# Minibinder mutations against a Paenibacillus IDEAL domain-containing protein

The target is an IDEAL domain-containing protein from Paenibacillus.

Target sequence: MALMVAQVHRQLAEIVHMNTTKEGFLVLGKPELKWVMQLLRVNYALVYQHDSLKELSLVAYEMGDAEWLHSLCAEIEKLETEVIKL

Starting binder sequence: MSNEEILEVLESLELSDSDELLEEATERVIKAASPKVQRKFRKLVREHKKIIKKVRRKVKDKKKSRRLVRAVLRVLYRLMRIVFIQALGNN

Structure prediction before any mutation:
């Protein structure tokens, strides 16, 4: 979980670092703005996909389906470690 | 249906708190989408219908069963919304 969120956050931090003036103003050109918008879309997908898998894992836990629960945990781990392509 | 209308319907379906699949509205959204998105939607619906059948079969307490089905449907409609939004971003 923290590793996947950190990847999106690290790219956002890099954009800020590379594009902040010495006066402290963030100045984005069109390519950097497009990159930010793509990262926002990635973050949206990651948060809600992860939340959805977690909700299903609670369903599996509450119905006592251990095999399905383990499968969902594997999917969650895959999502947390997957490199997101833009 | 416009892209905005599709998203509004999907959000409404997610918030409906229904314990059964809303077939007419779901089909309307599916038919409004592109062929590639349509296939992804139908896969999601098929997969969650299987989950719902399992919940209803294994969970004897009717109140608990309905609550878990509502959670599964909420997940279905949320995932459909995500699939649609991602398809828009790839254009």

All structures here are computed models, so every effect on binding is a prediction and not a measurement.

## Step 1: L88I

L88I leaves the design level with the start by the score and is not kept. The binder's L88, on helix 4, only grazes target R41, and isoleucine finds no consistent partner. So marginal a contact apparently costs little to lose.

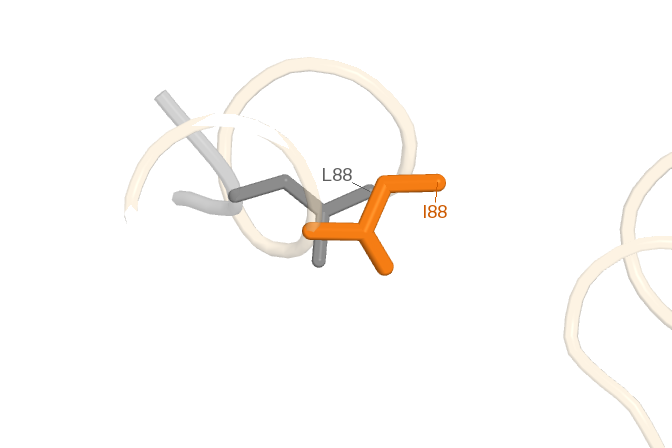
L88I, with no target residue near enough to draw; close-ups show the old side chain in gray, the new in orange and target residues in blue. Each close-up shows one of several predicted models, with close polar atoms joined by dashes; some don't hold up in repeat predictions, and the text doesn't count them.

## Step 2: I51L

With I51L the score is essentially unchanged, so the starting sequence remains the best design so far. Both side chains rest against target W68 from binder helix 3. The broad aromatic ring seems to accept either of these equally sized hydrophobic groups.

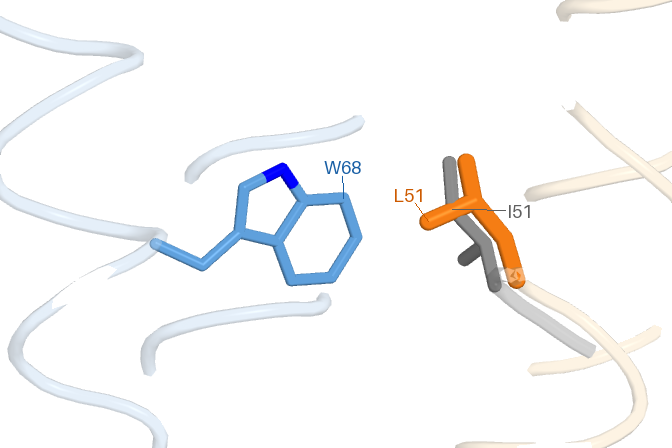
I51L beside target W68.

## Step 3: E8Q+L79Q+I85V

E8Q+L79Q+I85V is superior by the score and becomes the best design so far. On binder helix 4, L79 only lies against target S52, whereas Q79 hydrogen-bonds to both Q49 and S52. V85 keeps the contact I85 had with target Y44, and position 8, on helix 1, has no lasting target contact in either form. Pairing an amide with a polar patch is a plausible source of the gain, though the three mutations are not separated.

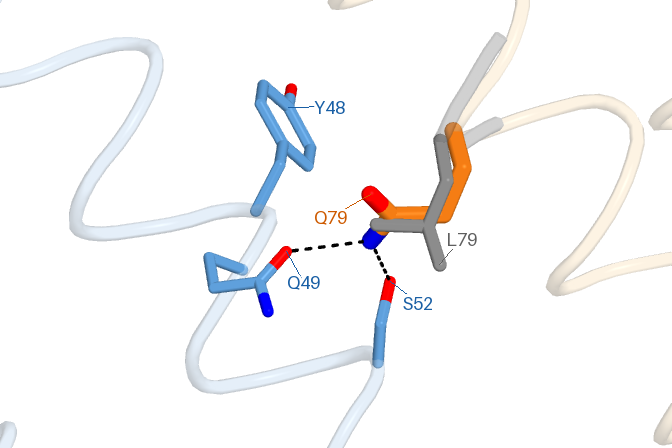
L79Q with target Y48, Q49 and S52.

## Step 4: L68V+V72A

By the score, L68V+V72A is far inferior to the best design so far and is dropped. Both mutations shrink hydrophobic side chains on helix 4. V68 still reaches target V59 and E62, but A72 scarcely meets V59, which V72 covered. Further along, binder R78 and Q79 lose their hydrogen bonds to target S52. Underfilling the space around V59 may alter how the whole helix sits.

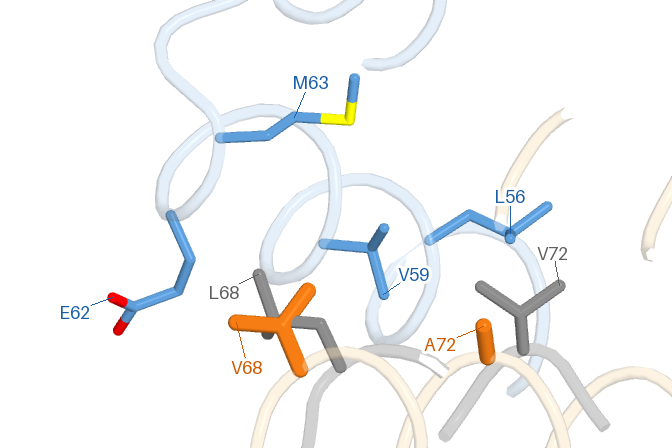
L68V+V72A with target L56, V59, E62 and M63.

## Step 5: K54Y+Q79H

K54Y+Q79H scores about the same as the best design so far and is not adopted. On helix 3, tyrosine retains the contact with target M63 and replaces lysine's salt bridge to D65 with a hydrogen bond. H79 lies against target S52 without either of glutamine's hydrogen bonds. Those polar interactions may be dispensable, or the two mutations may offset each other.

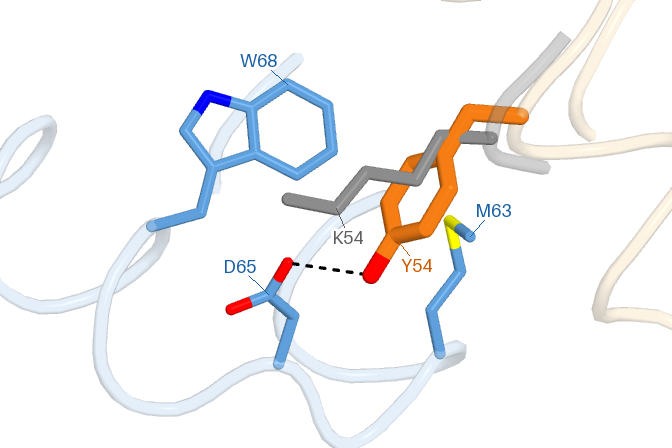
K54Y with target M63, D65 and W68.

## Step 6: V75T+R81I+G89L

The combination V75T+R81I+G89L is inferior by the score and is set aside. T75 keeps target S52 and L56 but loses E55, and I81 gives up arginine's hydrogen bond to Y44 for a glancing contact. L89 gains packing and a backbone hydrogen bond with target R41, which glycine hardly reached. Meanwhile, binder R78 loses target Y48 and S52, and Q79 loses its bond to Q49. The losses along helix 4 appear to outweigh the gain at its end.

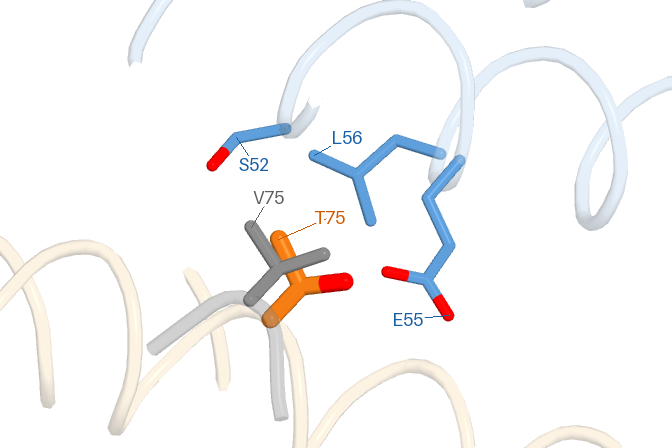
V75T with target S52, E55 and L56.

## Step 7: K54S+F84L

K54S+F84L proves superior by the score, and both mutations are carried forward. Serine gives up the salt bridge to target D65 and most of the contact with M63, while position 84 has no persistent target contact before or after. Elsewhere, binder A71 now meets target E55 and I82 meets Q49, although R78 loses its bond to S52. The mutated residues' own contacts do not explain the gain; a small adjustment of helix 4 might.

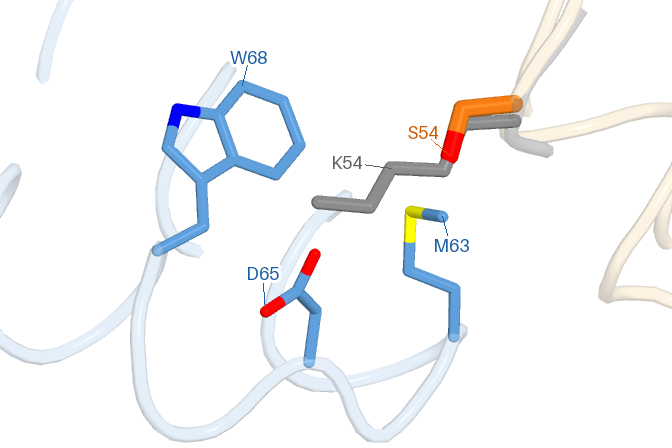
K54S with target M63, D65 and W68.

## Step 8: L68E+A71L+R74P

L68E+A71L+R74P is far inferior by the score and is rejected. The complex cannot be modeled reliably, so the new contacts are unknown. Previously, L68 lay against target V59 and E62, A71 met E55, and R74 formed a salt bridge with E55. Glutamate brings negative charge toward an acidic surface, leucine adds bulk, and proline tends to break helices. Any of these could contribute.

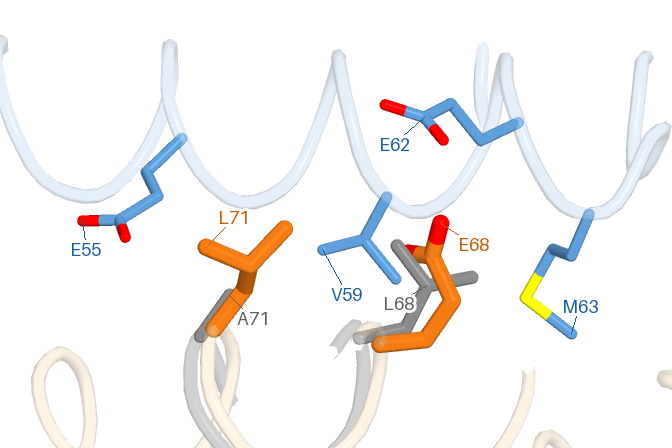
L68E+A71L laid onto the earlier design's pose, with target E55, V59, E62 and M63.

## Step 9: R78L

R78L makes no appreciable difference to the score, and arginine stays. Leucine preserves the packing against target Y48 but cannot form the salt bridge to E55. This suggests that covering the ring matters more here than carrying a charge, perhaps because binder R74 also pairs with E55.

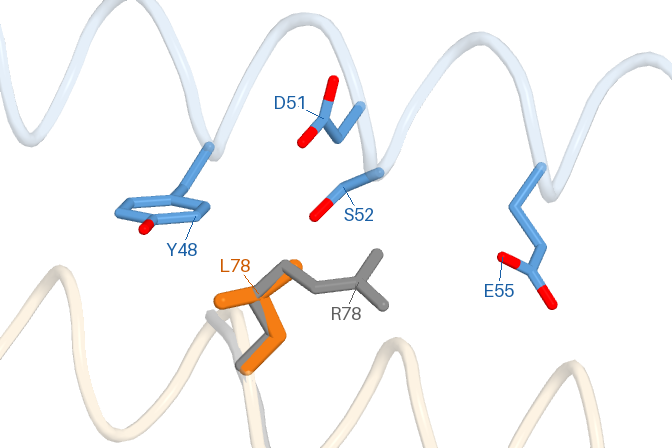
R78L with target Y48, D51, S52 and E55.

## Step 10: R81I+I82H

Compared with the best design so far, R81I+I82H is inferior by the score and is not retained. I81 again loses the hydrogen bond to target Y44. I82 fits among target A45, Y48 and Q49, whereas H82 contacts Y44 and A45. Binder A71 also loses target E55, Q79 its bond to Q49, and Q86 its contact with A45. A flat, polar ring may suit this niche poorly, but its effect cannot be separated from that of R81I.

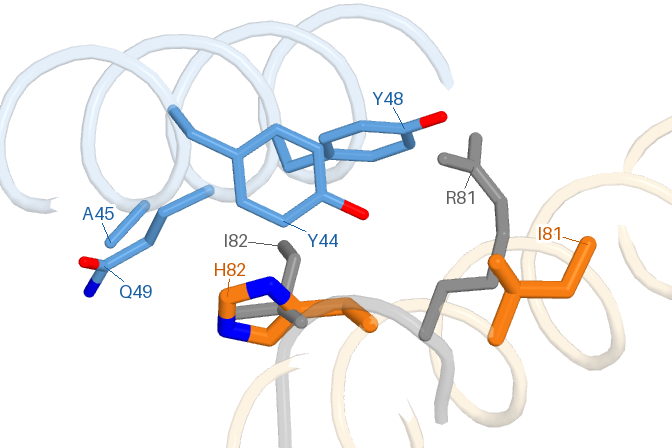
R81I+I82H with target Y44, A45, Y48 and Q49.

## Step 11: L68E+V72L+L88M

The score puts L68E+V72L+L88M far below the best design so far, and it is discarded. No dependable binding arrangement emerges. L68 and V72 had both covered target V59, while L88 only brushed R41. L68E is shared with step 8, which makes a carboxylate next to hydrophobic V59 and acidic E62 the leading suspect. Crowding by the larger L72 is also possible.

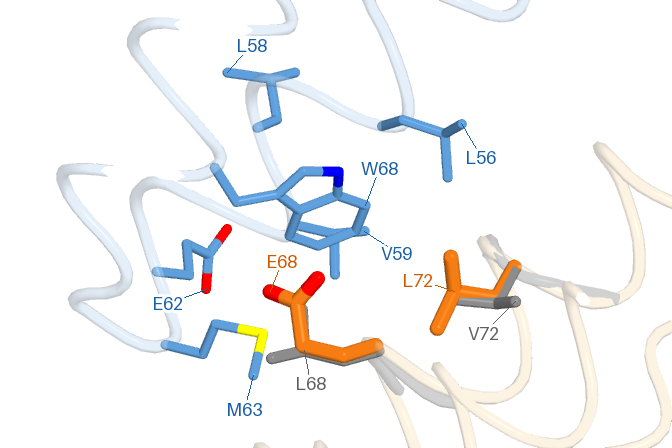
L68E+V72L placed on the earlier design's pose, with target L56, L58, V59, E62, M63 and W68.

## Step 12: K58Q+K64H+I82N

K58Q+K64H+I82N comes out inferior by the score and goes no further. Q58, on helix 3, keeps target M63 but loses the salt bridge to D65. H64 hydrogen-bonds to target E62, without lysine's packing. N82 leaves target A45, Y48 and Q49 and touches only Y44. Binder Q86 gains a bond to the backbone of target R41, while Q79 loses its bond to S52. As in step 10, a polar replacement for I82 accompanies a decline, suggesting that this site favors a hydrophobic side chain.

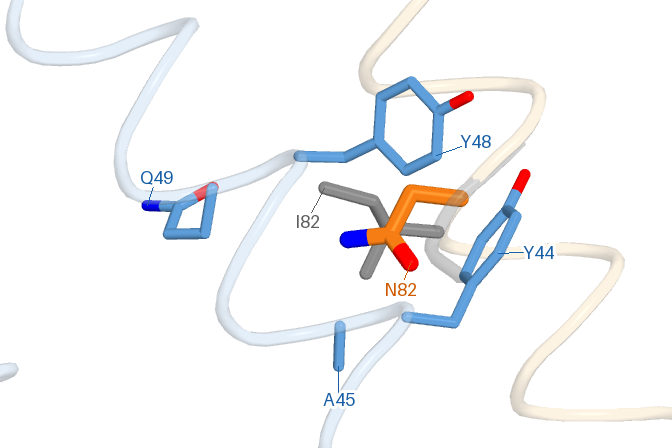
I82N with target Y44, A45, Y48 and Q49.

## Step 13: V55A+V75T+R81H

V55A+V75T+R81H is far inferior by the score and is left behind. Yet each mutated residue keeps its target partners: A55 has M63, T75 has S52, E55 and L56, and H81 hydrogen-bonds to Y44. Binder I82 gains target Y44, while K58 loses M63 and Q79 loses its bond to S52. These shifts hardly explain so large a drop. Thinner coverage of M63, or a threonine hydroxyl buried near L56, could play a part.

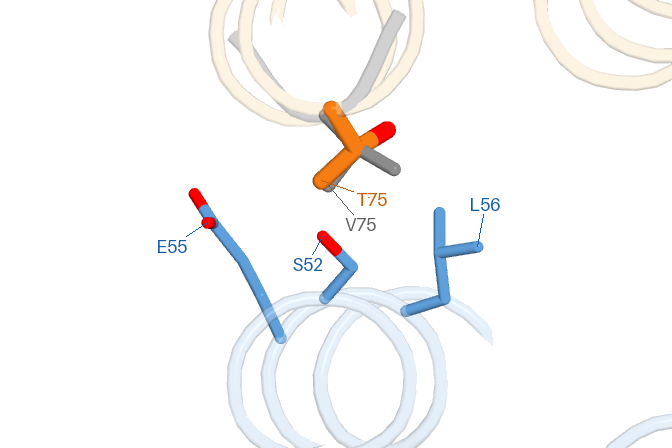
V75T with target S52, E55 and L56.

## Step 14: Q86L

Q86L is superior by the score and becomes the best design so far. Near the end of helix 4, glutamine touches only target A45. Leucine keeps that contact and adds R41 and the target's own L86. It probably helps by burying nonpolar surface, including the hydrocarbon stem of R41. The gain belongs to this single mutation, and comes even though binder Q79 loses its hydrogen bond to target S52.

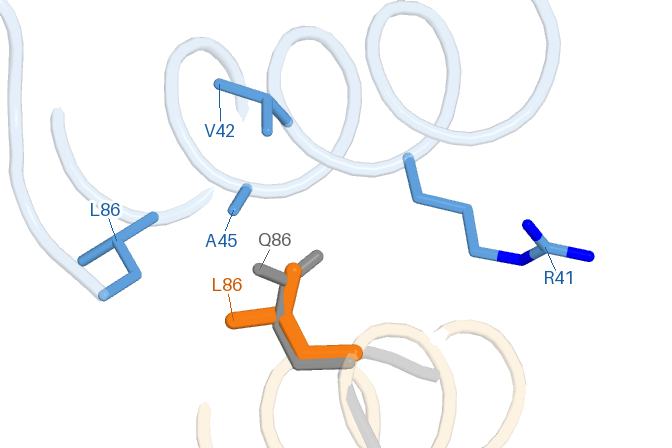
Binder Q86L with target R41, V42, A45 and L86.

## Step 15: K64W+G89E

With K64W+G89E, the design is far inferior by the score and neither mutation is kept. The modeled placement is too uncertain to give contacts. K64 had rested on target E62 and hydrogen-bonded to its backbone, while G89 skimmed Q38 and R41. Tryptophan replaces a flexible, positive side chain with a bulky ring, and glutamate adds size and charge where there was no side chain. Which matters more is unresolved.

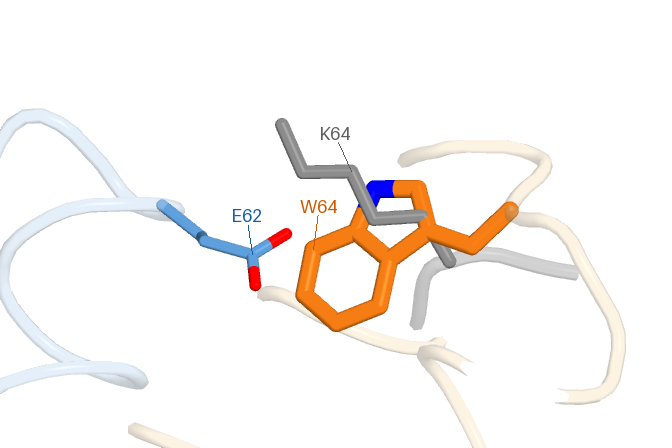
K64W overlaid on the earlier design's pose, beside target E62.

## Step 16: K58A

K58A ties, near enough, with the best design so far by the score, so lysine remains. Alanine still touches target M63 but loses the salt bridge to D65. That charge pair seems to contribute little, which also makes its loss an unlikely explanation for step 12.

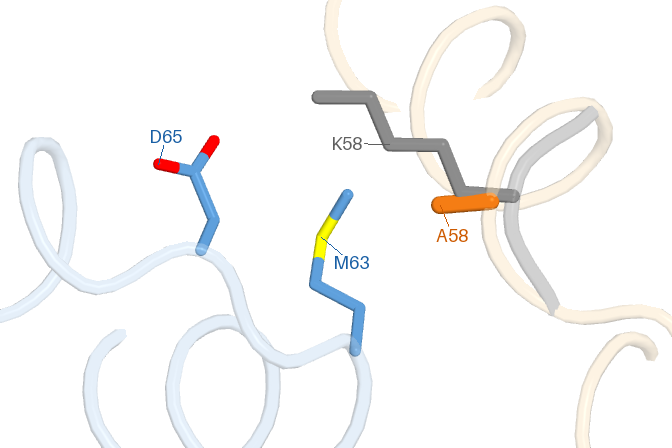
K58A with target M63 and D65.

## Step 17: S54M+R74T+R81F

By the score, S54M+R74T+R81F is far inferior and is not taken up. M54 gains packing against target M63 and W68. However, T74 loses the salt bridge to target E55, binder A71 loses E55 too, and F81 lies against Y44 without arginine's hydrogen bond. Extra contact on helix 3 apparently cannot offset the changes on helix 4, where two positive charges are removed.

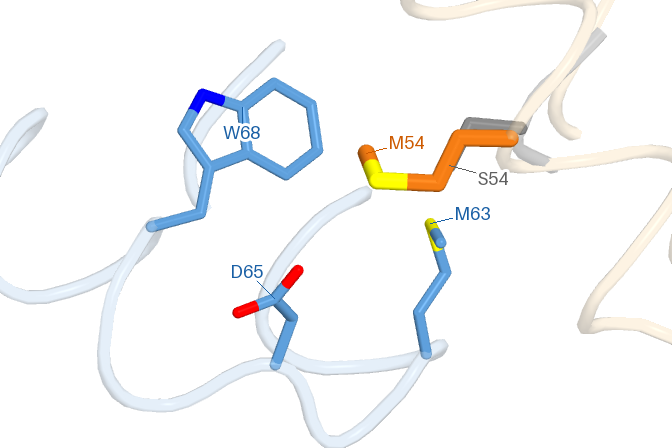
S54M with target M63, D65 and W68.

## Step 18: R78T+Q79A+R81Y

R78T+Q79A+R81Y is also far inferior by the score and is dropped. T78 retains target Y48 but loses D51 and the salt bridge to E55. A79 loses both target Q49 and S52, and Y81 packs against Y44 in place of a hydrogen bond. Since steps 5 and 9 tolerate other changes at 79 and 78, the cause may be the smaller replacements, the loss of R81, or their combined effect.

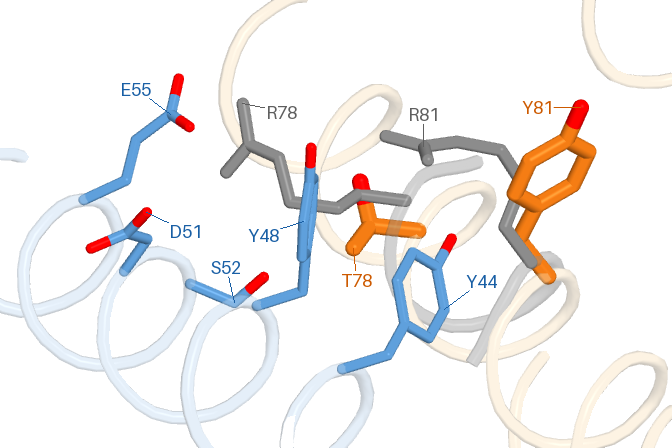
R78T+R81Y with target Y44, Y48, D51, S52 and E55.

## The resulting design

The best design overall comes from step 14 and carries E8Q+K54S+L79Q+F84L+I85V+Q86L. It is far superior to the start by the score, and its interface is predicted with confidence.

Final binder sequence: MSNEEILQVLESLELSDSDELLEEATERVIKAASPKVQRKFRKLVREHKKIIKSVRRKVKDKKKSRRLVRAVLRVLYRQMRIVLVLALGNN

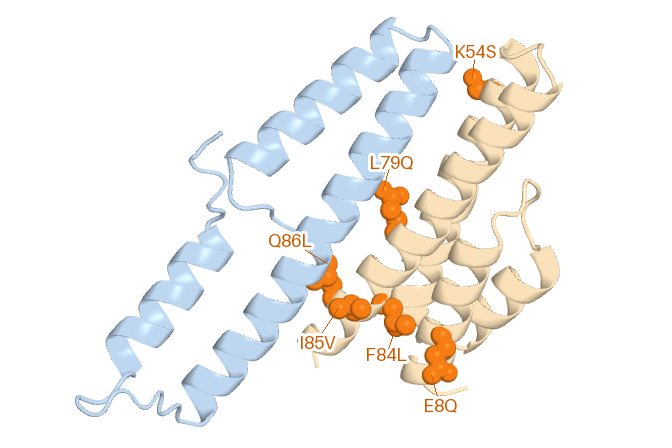
The final complex, with the target in pale blue, the binder in pale orange and side chains that differ from the start as orange spheres.

## What this target wants from a binder

The predictions favor a continuous hydrophobic stripe along binder helix 4: L68 and V72 over target V59, V75 against L56, I82 among A45, Y48 and Q49, and V85 against R41 and Y44. Leucine at binder position 86, reaching target R41, A45 and L86, is the only improvement shown by a single mutation. On helix 3, isoleucine or leucine at 51 suits target W68, while binder V55 and the adjoining loop's V59 cover M63.

Beside the stripe, the predictions favor long polar side chains: binder K64 and R67 at target E62, R74 at E55, Q79 at Q49 and R81 at Y44. R67 is never varied. Every variant replacing R81 is inferior, even one that keeps the hydrogen bond, but each carries other mutations too. Not every charge pair is needed: the salt bridges from binder 58 and 78 can each go with little predicted effect, and position 54 accepts serine.

The predictions argue against shrinking 68 and 72 together, glutamate at 68, threonine at 75, polar residues at 82, proline within helix 4, and K64W paired with G89E. These warnings all rest on combined mutations. Added contacts at 54 or 89 do not rescue variants that also disturb the middle of helix 4, so the modeled results favor preserving that surface before extending it.